The target is a TIGR04076 family protein from the TACK group.

Target sequence: MSYEVVVRVKEVRGRCAAGYSEGDSFSIIGFCVEGRVCIHALSSMLTLLSPFLKGIKAELLGIGSGDLGYVQCPDPGPPYTCGGTVIFELERKLKNF

Starting nanobody, numbered sequentially along the chain: QVQLVESGGGLVQAGGSLRLSCAASGRTLSGYRMGWFRQAPGKEREFVAVVRAVGGITDYAHSVKGRFTISRDNAKNTVYLQMNSLKPEDTAVYYCAVKDVNKVDPEADYWGQGTQVTVSS

Here is the predicted structure of the unmutated complex.
Amino acid sequence: MSYEVVVRVKEVRGRCAAGYSEGDSFSIIGFCVEGRVCIHALSSMLTLLSPFLKGIKAELLGIGSGDLGYVQCPDPGPPYTCGGTVIFELERKLKNF
Amino acid sequence: QVQLVESGGGLVQAGGSLRLSCAASGRTLSGYRMGWFRQAPGKEREFVAVVRAVGGITDYAHSVKGRFTISRDNAKNTVYLQMNSLKPEDTAVYYCAVKDVNKVDPEADYWGQGTQVTVSS
Repeated sequence: MSYEVVVRVKEVRGRCAAGYSEGDSFSIIGFCVEGRVCIHALSSMLTLLSPFLKGIKAELLGIGSGDLGYVQCPDPGPPYTCGGTVIFELERKLKNF
Repeated sequence: QVQLVESGGGLVQAGGSLRLSCAASGRTLSGYRMGWFRQAPGKEREFVAVVRAVGGITDYAHSVKGRFTISRDNAKNTVYLQMNSLKPEDTAVYYCAVKDVNKVDPEADYWGQGTQVTVSS
């Protein structure tokens, strides 16, 4: 019985090179990532994941409220790039399965 | 497409042991979470144990921790539940479940048909 952070694709703006769609996810469990992860998206949240996993509330990290946080991938999308951006929802859970 | 078949259930006296197996067919499930749930009569289905897709990480419901051990054999596409020191309250239908780690929903993608475990006092 430990915290897990489920990172869920909340919104895709434009075109995601990694192929994410709304409802796609990956999980952070201890020191590991479970699932398919875009390394650029992961880089944008790395400094936040350990404190969030250890119980620091999202507002203290500047990303949201309580057990829900929000982070975007580094690609700002149009008009600045030809790609798109993804908004991720980070949900801290005590679920085991 | 994927079929999960549980085996190993039965009747056992309190304090005894059983080993459940769940063989998967249709696709390799090495990248999936695999686990066990149970449902006693008149109760909702509850989580029992999970083995994660990464690092062999396991977790257990509090009520079974220390008595039950989950393991997986990816070569045989099979997950096991070793149940020791069984109690009458462990009586339930035990379900194998697997989950694609890349989707939030559903809670599990495939379920077995279940195997009955009955623990007599």

Every structure here, and every gain, loss or tie in binding, is a computational estimate rather than a measurement.

When A53N was modeled, the stability of the complex with the target was essentially unchanged. Binder A53, in CDR2, had rested against target E34 and hydrogen-bonded to it through its backbone. Asparagine gave up the packing but kept the bond, which needs no particular side chain. The starting design remained the running best.

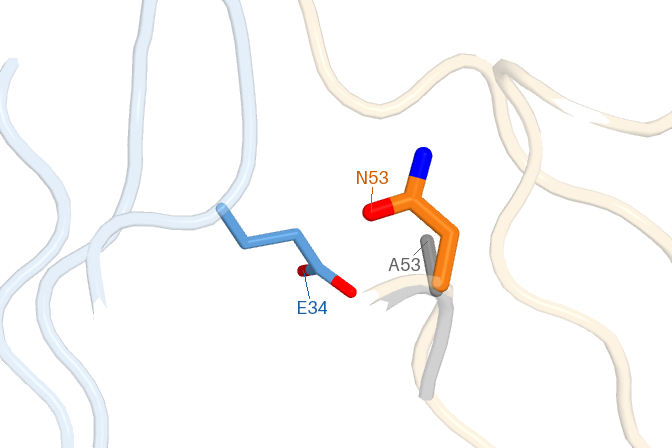
A53N beside target E34, with the old side chain in gray, the new one in orange and the target in blue. Only one of the repeated predictions is pictured each time, with dashes for its possible hydrogen bonds; the text goes by what most predictions agree on, which may be fewer bonds.

R33Q was evaluated for its predicted effect on binding, and the call was strongly unfavorable. Binder R33, in CDR1, had formed salt bridges with target E4 and E34, hydrogen-bonded to S27 and leaned on E34 and F97. The variant could not be placed reliably. Glutamine is shorter and neutral, so it probably could not serve the two acids.

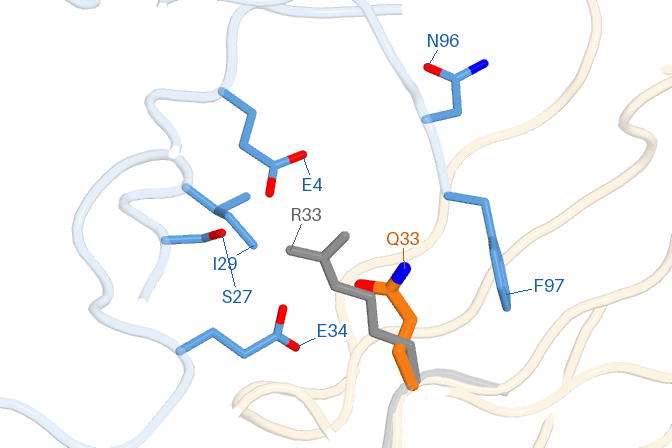
R33Q laid onto the earlier pose, near target E4, S27, E34 and F97.

The complex bearing R33Y was predicted to be far looser than that of the running best. Again no dependable pose emerged. Tyrosine offers bulk and a hydroxyl but, like glutamine, no charge, which suggested that target E4 and E34 needed a positive partner here. R33 stayed.

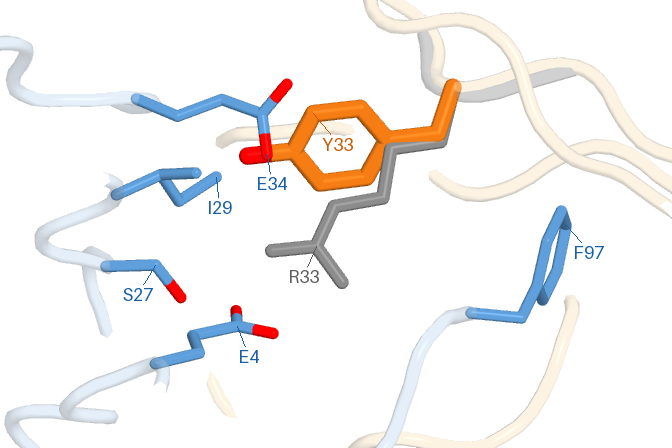
R33Y laid onto the earlier pose, near target E4, S27, E34 and F97.

The binder with V104F+A108Y was computed to underperform the running best by a wide margin. In CDR3, V104 had lain against target R8, while A108 only grazed target F97. Two aromatic rings may have crowded the interface, but the pose was uncertain and neither edit was tested alone. Both were dropped.

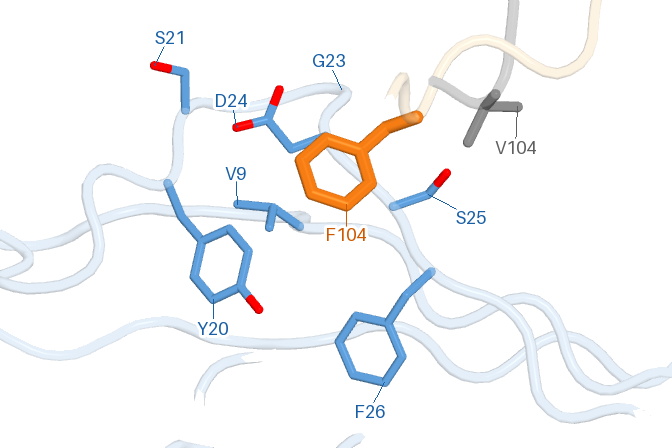
V104F laid onto the earlier pose, near target G23, D24, S25 and F26.

After A97G, the binder was predicted to hold the target more loosely than the running best did. Binder A97, at the base of CDR3, had touched target F97 with its methyl group. The variant had no trustworthy pose, but glycine removes that methyl and frees the backbone, and either could weaken the seat for the ring. Alanine was kept.

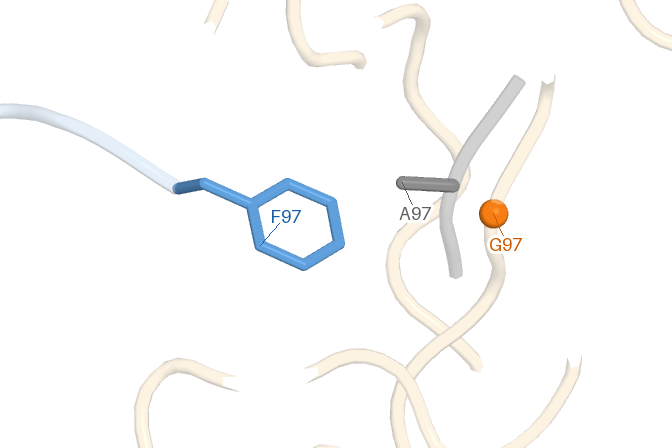
A97G beside target F97.

When G35E was modeled, the complex was greatly destabilized. Binder G35, at the end of CDR1, had only brushed target F97, and the variant found no convincing placement. Glycine may matter for the space it leaves: glutamate would put bulk and charge beside a hydrophobic ring. The edit was discarded.

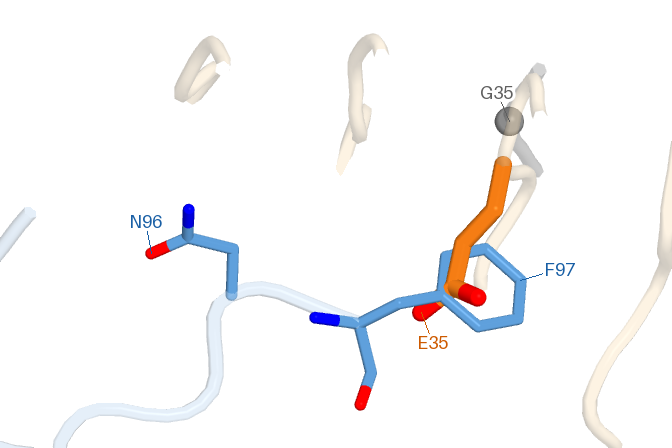
G35E laid onto the earlier pose, near target N96 and F97.

For K99D, the computed verdict on binding was strongly unfavorable. Binder K99, in CDR3, had lain against target F97, a contact suited to lysine's long hydrocarbon stem. Aspartate is short and reverses the charge near an already acidic patch. With no reliable pose, these explanations could not be separated, and lysine stayed.

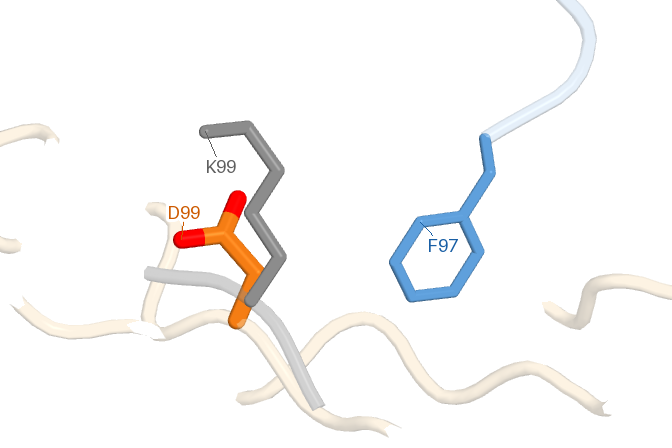
K99D laid onto the earlier pose, near target F97.

The complex bearing A53N+K103R was predicted to be tighter than that of the running best. In CDR3, R103 preserved lysine's salt bridge with target D24 and added a backbone hydrogen bond to target S25. N53 kept its backbone bond to target E34, though both it and binder R33 stopped packing against that residue. Since A53N alone had been neutral, K103R probably supplied the gain, perhaps by settling the loop against the target strand. Both edits entered the new running best.

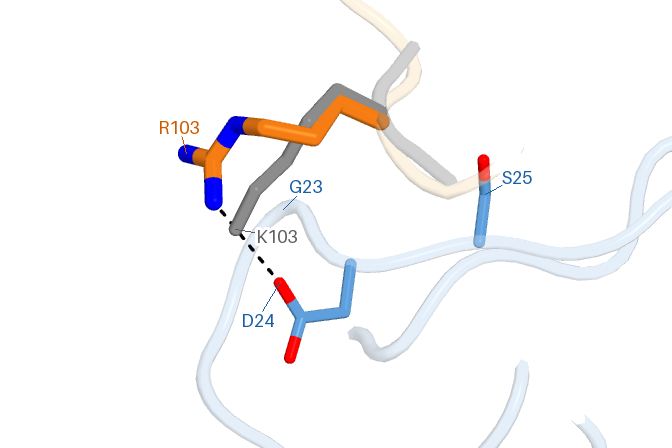
K103R beside target G23, D24 and S25.

The binder with R52N was predicted to fall far short of the running best. Binder R52, in CDR2, had made salt bridges with target E4 and E34 and lain across I29 and E34. The variant's pose was unresolved, but asparagine probably lacked the reach to cover this surface. It was not kept.

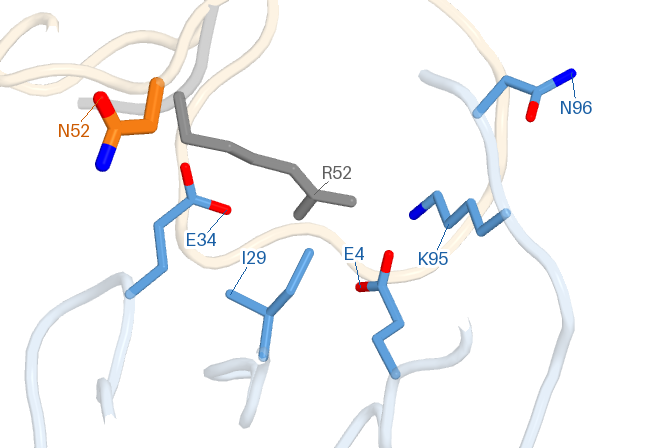
R52N laid onto the earlier pose, near target E4, I29, E34 and K95.

After R52Y, the modeled binder held the target more tightly than the running best did. Tyrosine surrendered both salt bridges, yet kept the packing on target I29 and E34 and extended it to K95. Binder R33 and N53 regained their packing on target E34, and binder R103 bonded to the backbone of target E22, although a few contacts elsewhere lapsed. With R33 already serving the acids, a broad ring apparently offered more than another positive charge. This became the running best.

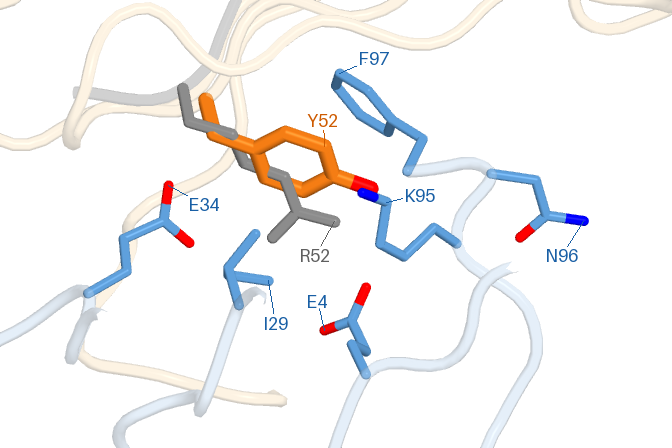
R52Y among target E4, I29, E34 and K95.

When Y52K was modeled, the complex was destabilized. Lysine restored a salt bridge with target E4 but lost the ring's packing on I29, E34 and K95, and binder A97 came away from target F97. The charge pair seemingly did not repay the lost surface, so tyrosine stayed.

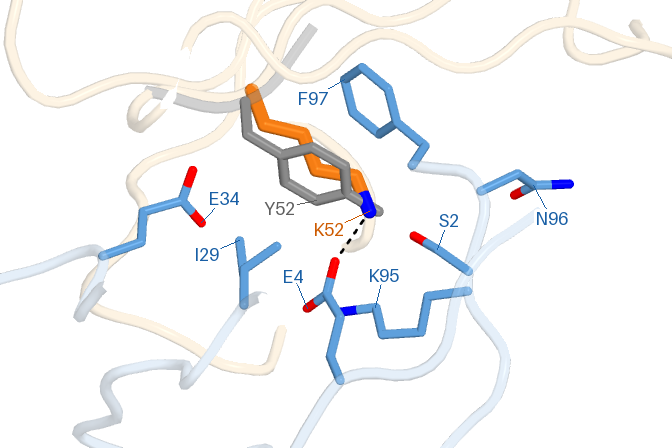
Y52K among target E4, I29, E34 and K95.

D105T was evaluated next, and the predicted effect on binding was strongly favorable. Binder D105, in CDR3, had had no consistent partner, and threonine merely grazed target R8. Elsewhere, binder Y52 gained packing and a hydrogen bond with target E4, while binder V104 lost contacts with target R8 and G23, and binder R33 came near the like-charged target K93. These mixed changes did not clearly explain so large a gain; removing a negative charge or reshaping the loop may have helped. T105 joined the running best.

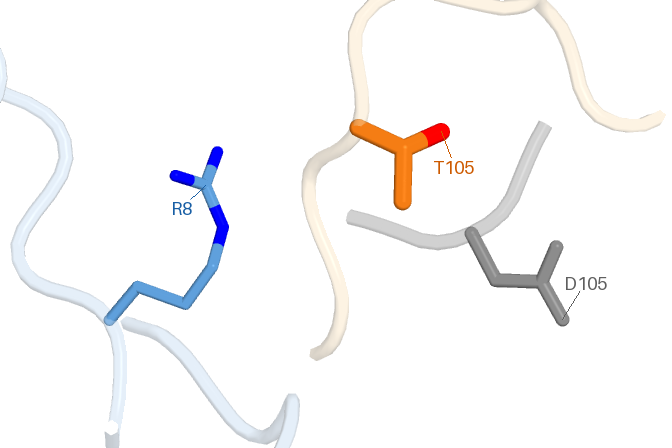
D105T near target R8, with the old binder laid onto the new pose.

The complex bearing Y52R was expected to be much looser than that of the running best. The restored arginine made salt bridges with target E4 and E34, bonded to the backbone of N96 and still covered I29 and E34. However, it lost the packing on target E4 and K95, and the salt bridge from binder D59 to target K95 broke. An arginine between R33 and target K95 may concentrate too much positive charge. Y52 was retained.

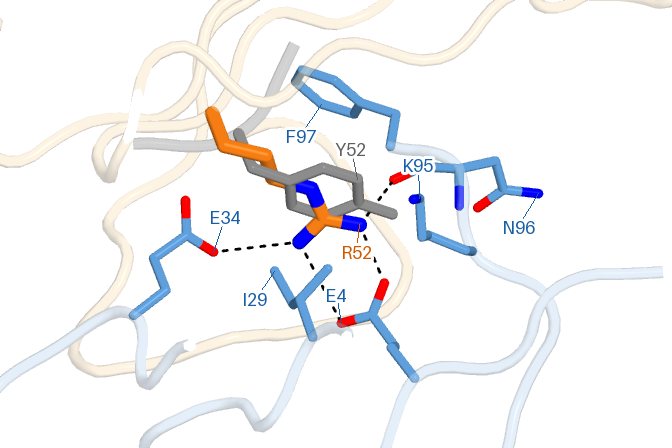
Y52R among target E4, I29, E34, K95 and N96.

The binder with T105W was computed to trail the running best by a wide margin. Tryptophan reached target E22 and G23, but binder Y52 lost its hydrogen bond and packing with target E4. The large ring may have shifted the whole binder, gaining local contact at a cost elsewhere. Threonine stayed.

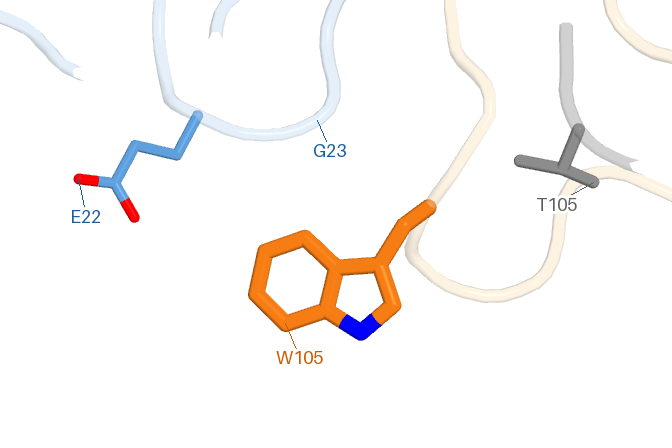
T105W near target E22 and G23, with the old binder laid onto the new pose.

After Y52L, the binder's predicted hold was far looser than that of the running best. Leucine touched only target I29, giving up E4, E34 and K95, and binder R33 lost its hydrogen bond to target S27. Hydrophobicity alone appeared insufficient without tyrosine's breadth and polar tip, and the edit was dropped.

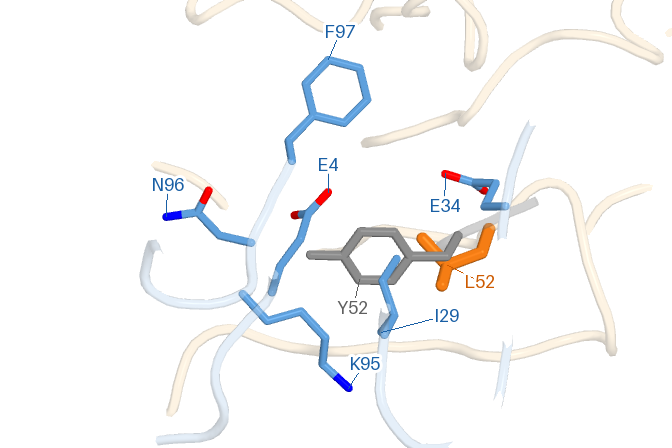
Y52L among target E4, I29, E34 and K95.

When V50L was modeled, the complex lost stability. Binder V50, in CDR2, had lain against target F97, and leucine reached N96 as well. But binder F47 lost target N96, and binder Y52 lost target K95. The longer side chain probably displaced its neighbors in a site that was already full, so valine was kept.

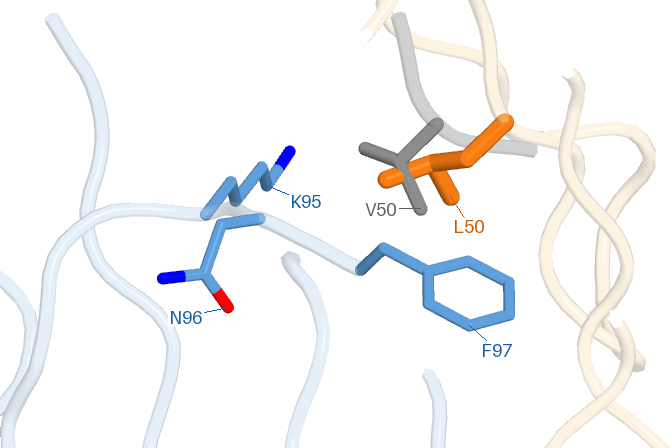
V50L beside target K95, N96 and F97.

For Y52T, the predicted effect on binding was strongly unfavorable. Threonine contacted only target E34, and the salt bridge between binder D59 and target K95 disappeared, although binder V54 gained a backbone bond to target E34. A hydroxyl on so short a side chain presumably could not reach target E4. Tyrosine remained.

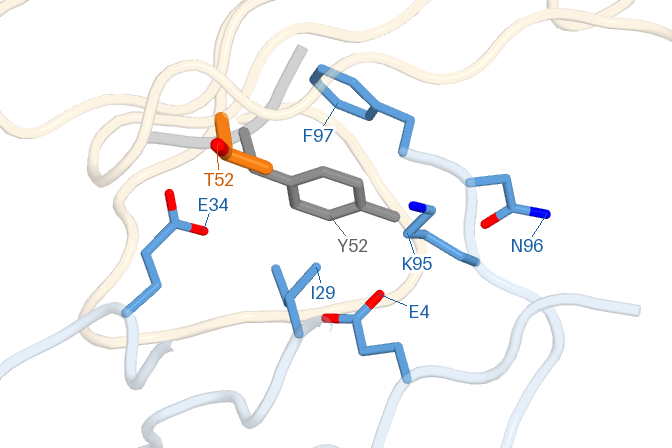
Y52T among target E4, I29, E34 and K95.

The complex bearing G35E, now in the updated background, was predicted to be far looser than that of the running best. This time a pose emerged, in which binder E35 formed a salt bridge with target K95 while binder R33 and F37 both lost target F97. That supported the earlier inference that glycine leaves room for the ring, and G35 stayed.

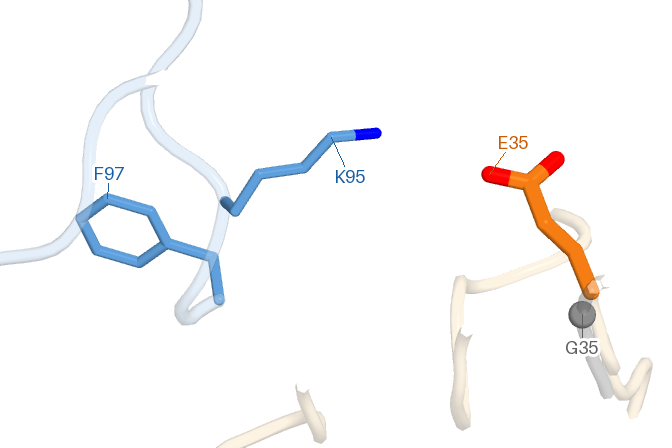
G35E beside target K95 and F97.

The binder with T58S was predicted to match the running best. Binder T58, in CDR2, had only skimmed target K95, and serine made no lasting contact. The lost methyl group apparently contributed little, and the running best was unchanged.

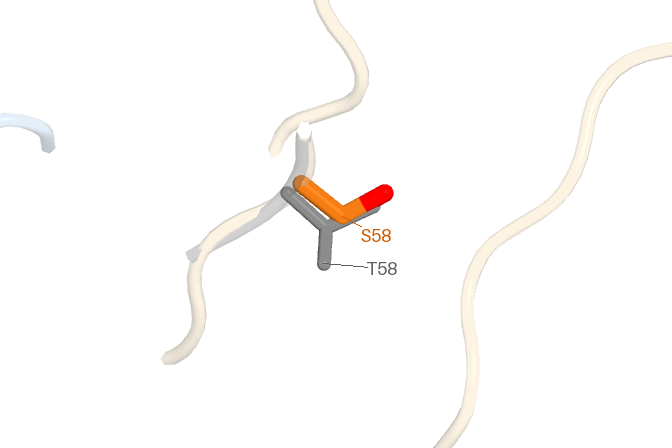
T58S, with no target residue close enough to be drawn.

The best design overall carried R52Y+A53N+K103R+D105T. It was predicted to bind far better than the starting nanobody, with a confidently modeled interface.

Final sequence: QVQLVESGGGLVQAGGSLRLSCAASGRTLSGYRMGWFRQAPGKEREFVAVVYNVGGITDYAHSVKGRFTISRDNAKNTVYLQMNSLKPEDTAVYYCAVKDVNRVTPEADYWGQGTQVTVSS

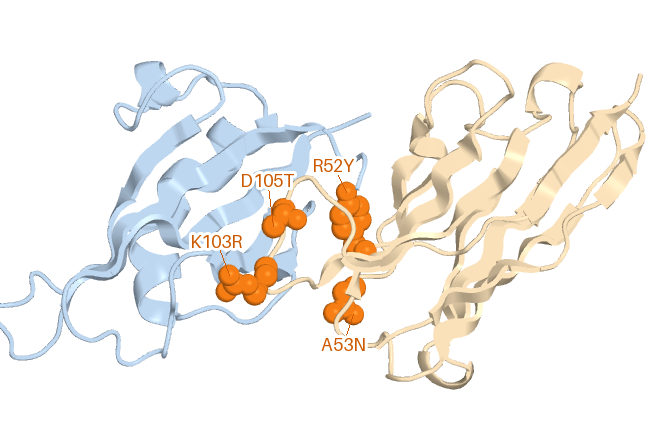
The final complex, with the target in pale blue, the binder in pale orange and the changed side chains as orange spheres.

Taken together, the predictions favored a snug, largely hydrophobic seat for target F97, built from binder R33, F37, F47, V50, A97, K99 and A108. They favored leaving G35 bare, keeping the methyl of A97 and the long side chain of K99, and not enlarging V50.

At target E4 and E34, the models preferred arginine at binder position 33 and tyrosine at 52, whose ring spanned target I29, E34 and K95 while it hydrogen-bonded to E4. Smaller or positively charged residues at 52 all fared worse than tyrosine. Nearby, binder V54 and I57 covered target I29 and C32, and binder D59 paired with target K95, though these were never varied.

Along target E22 to S25, the predictions favored backbone hydrogen bonds from CDR3, an arginine at binder position 103 facing target D24, and a small, neutral threonine at 105. Binder positions 53 and 58 tolerated the modest edits tried. The changes to avoid, by these estimates, were removing the charge of R33, placing acids beside target F97, and adding bulk or salt bridges at the expense of existing packing.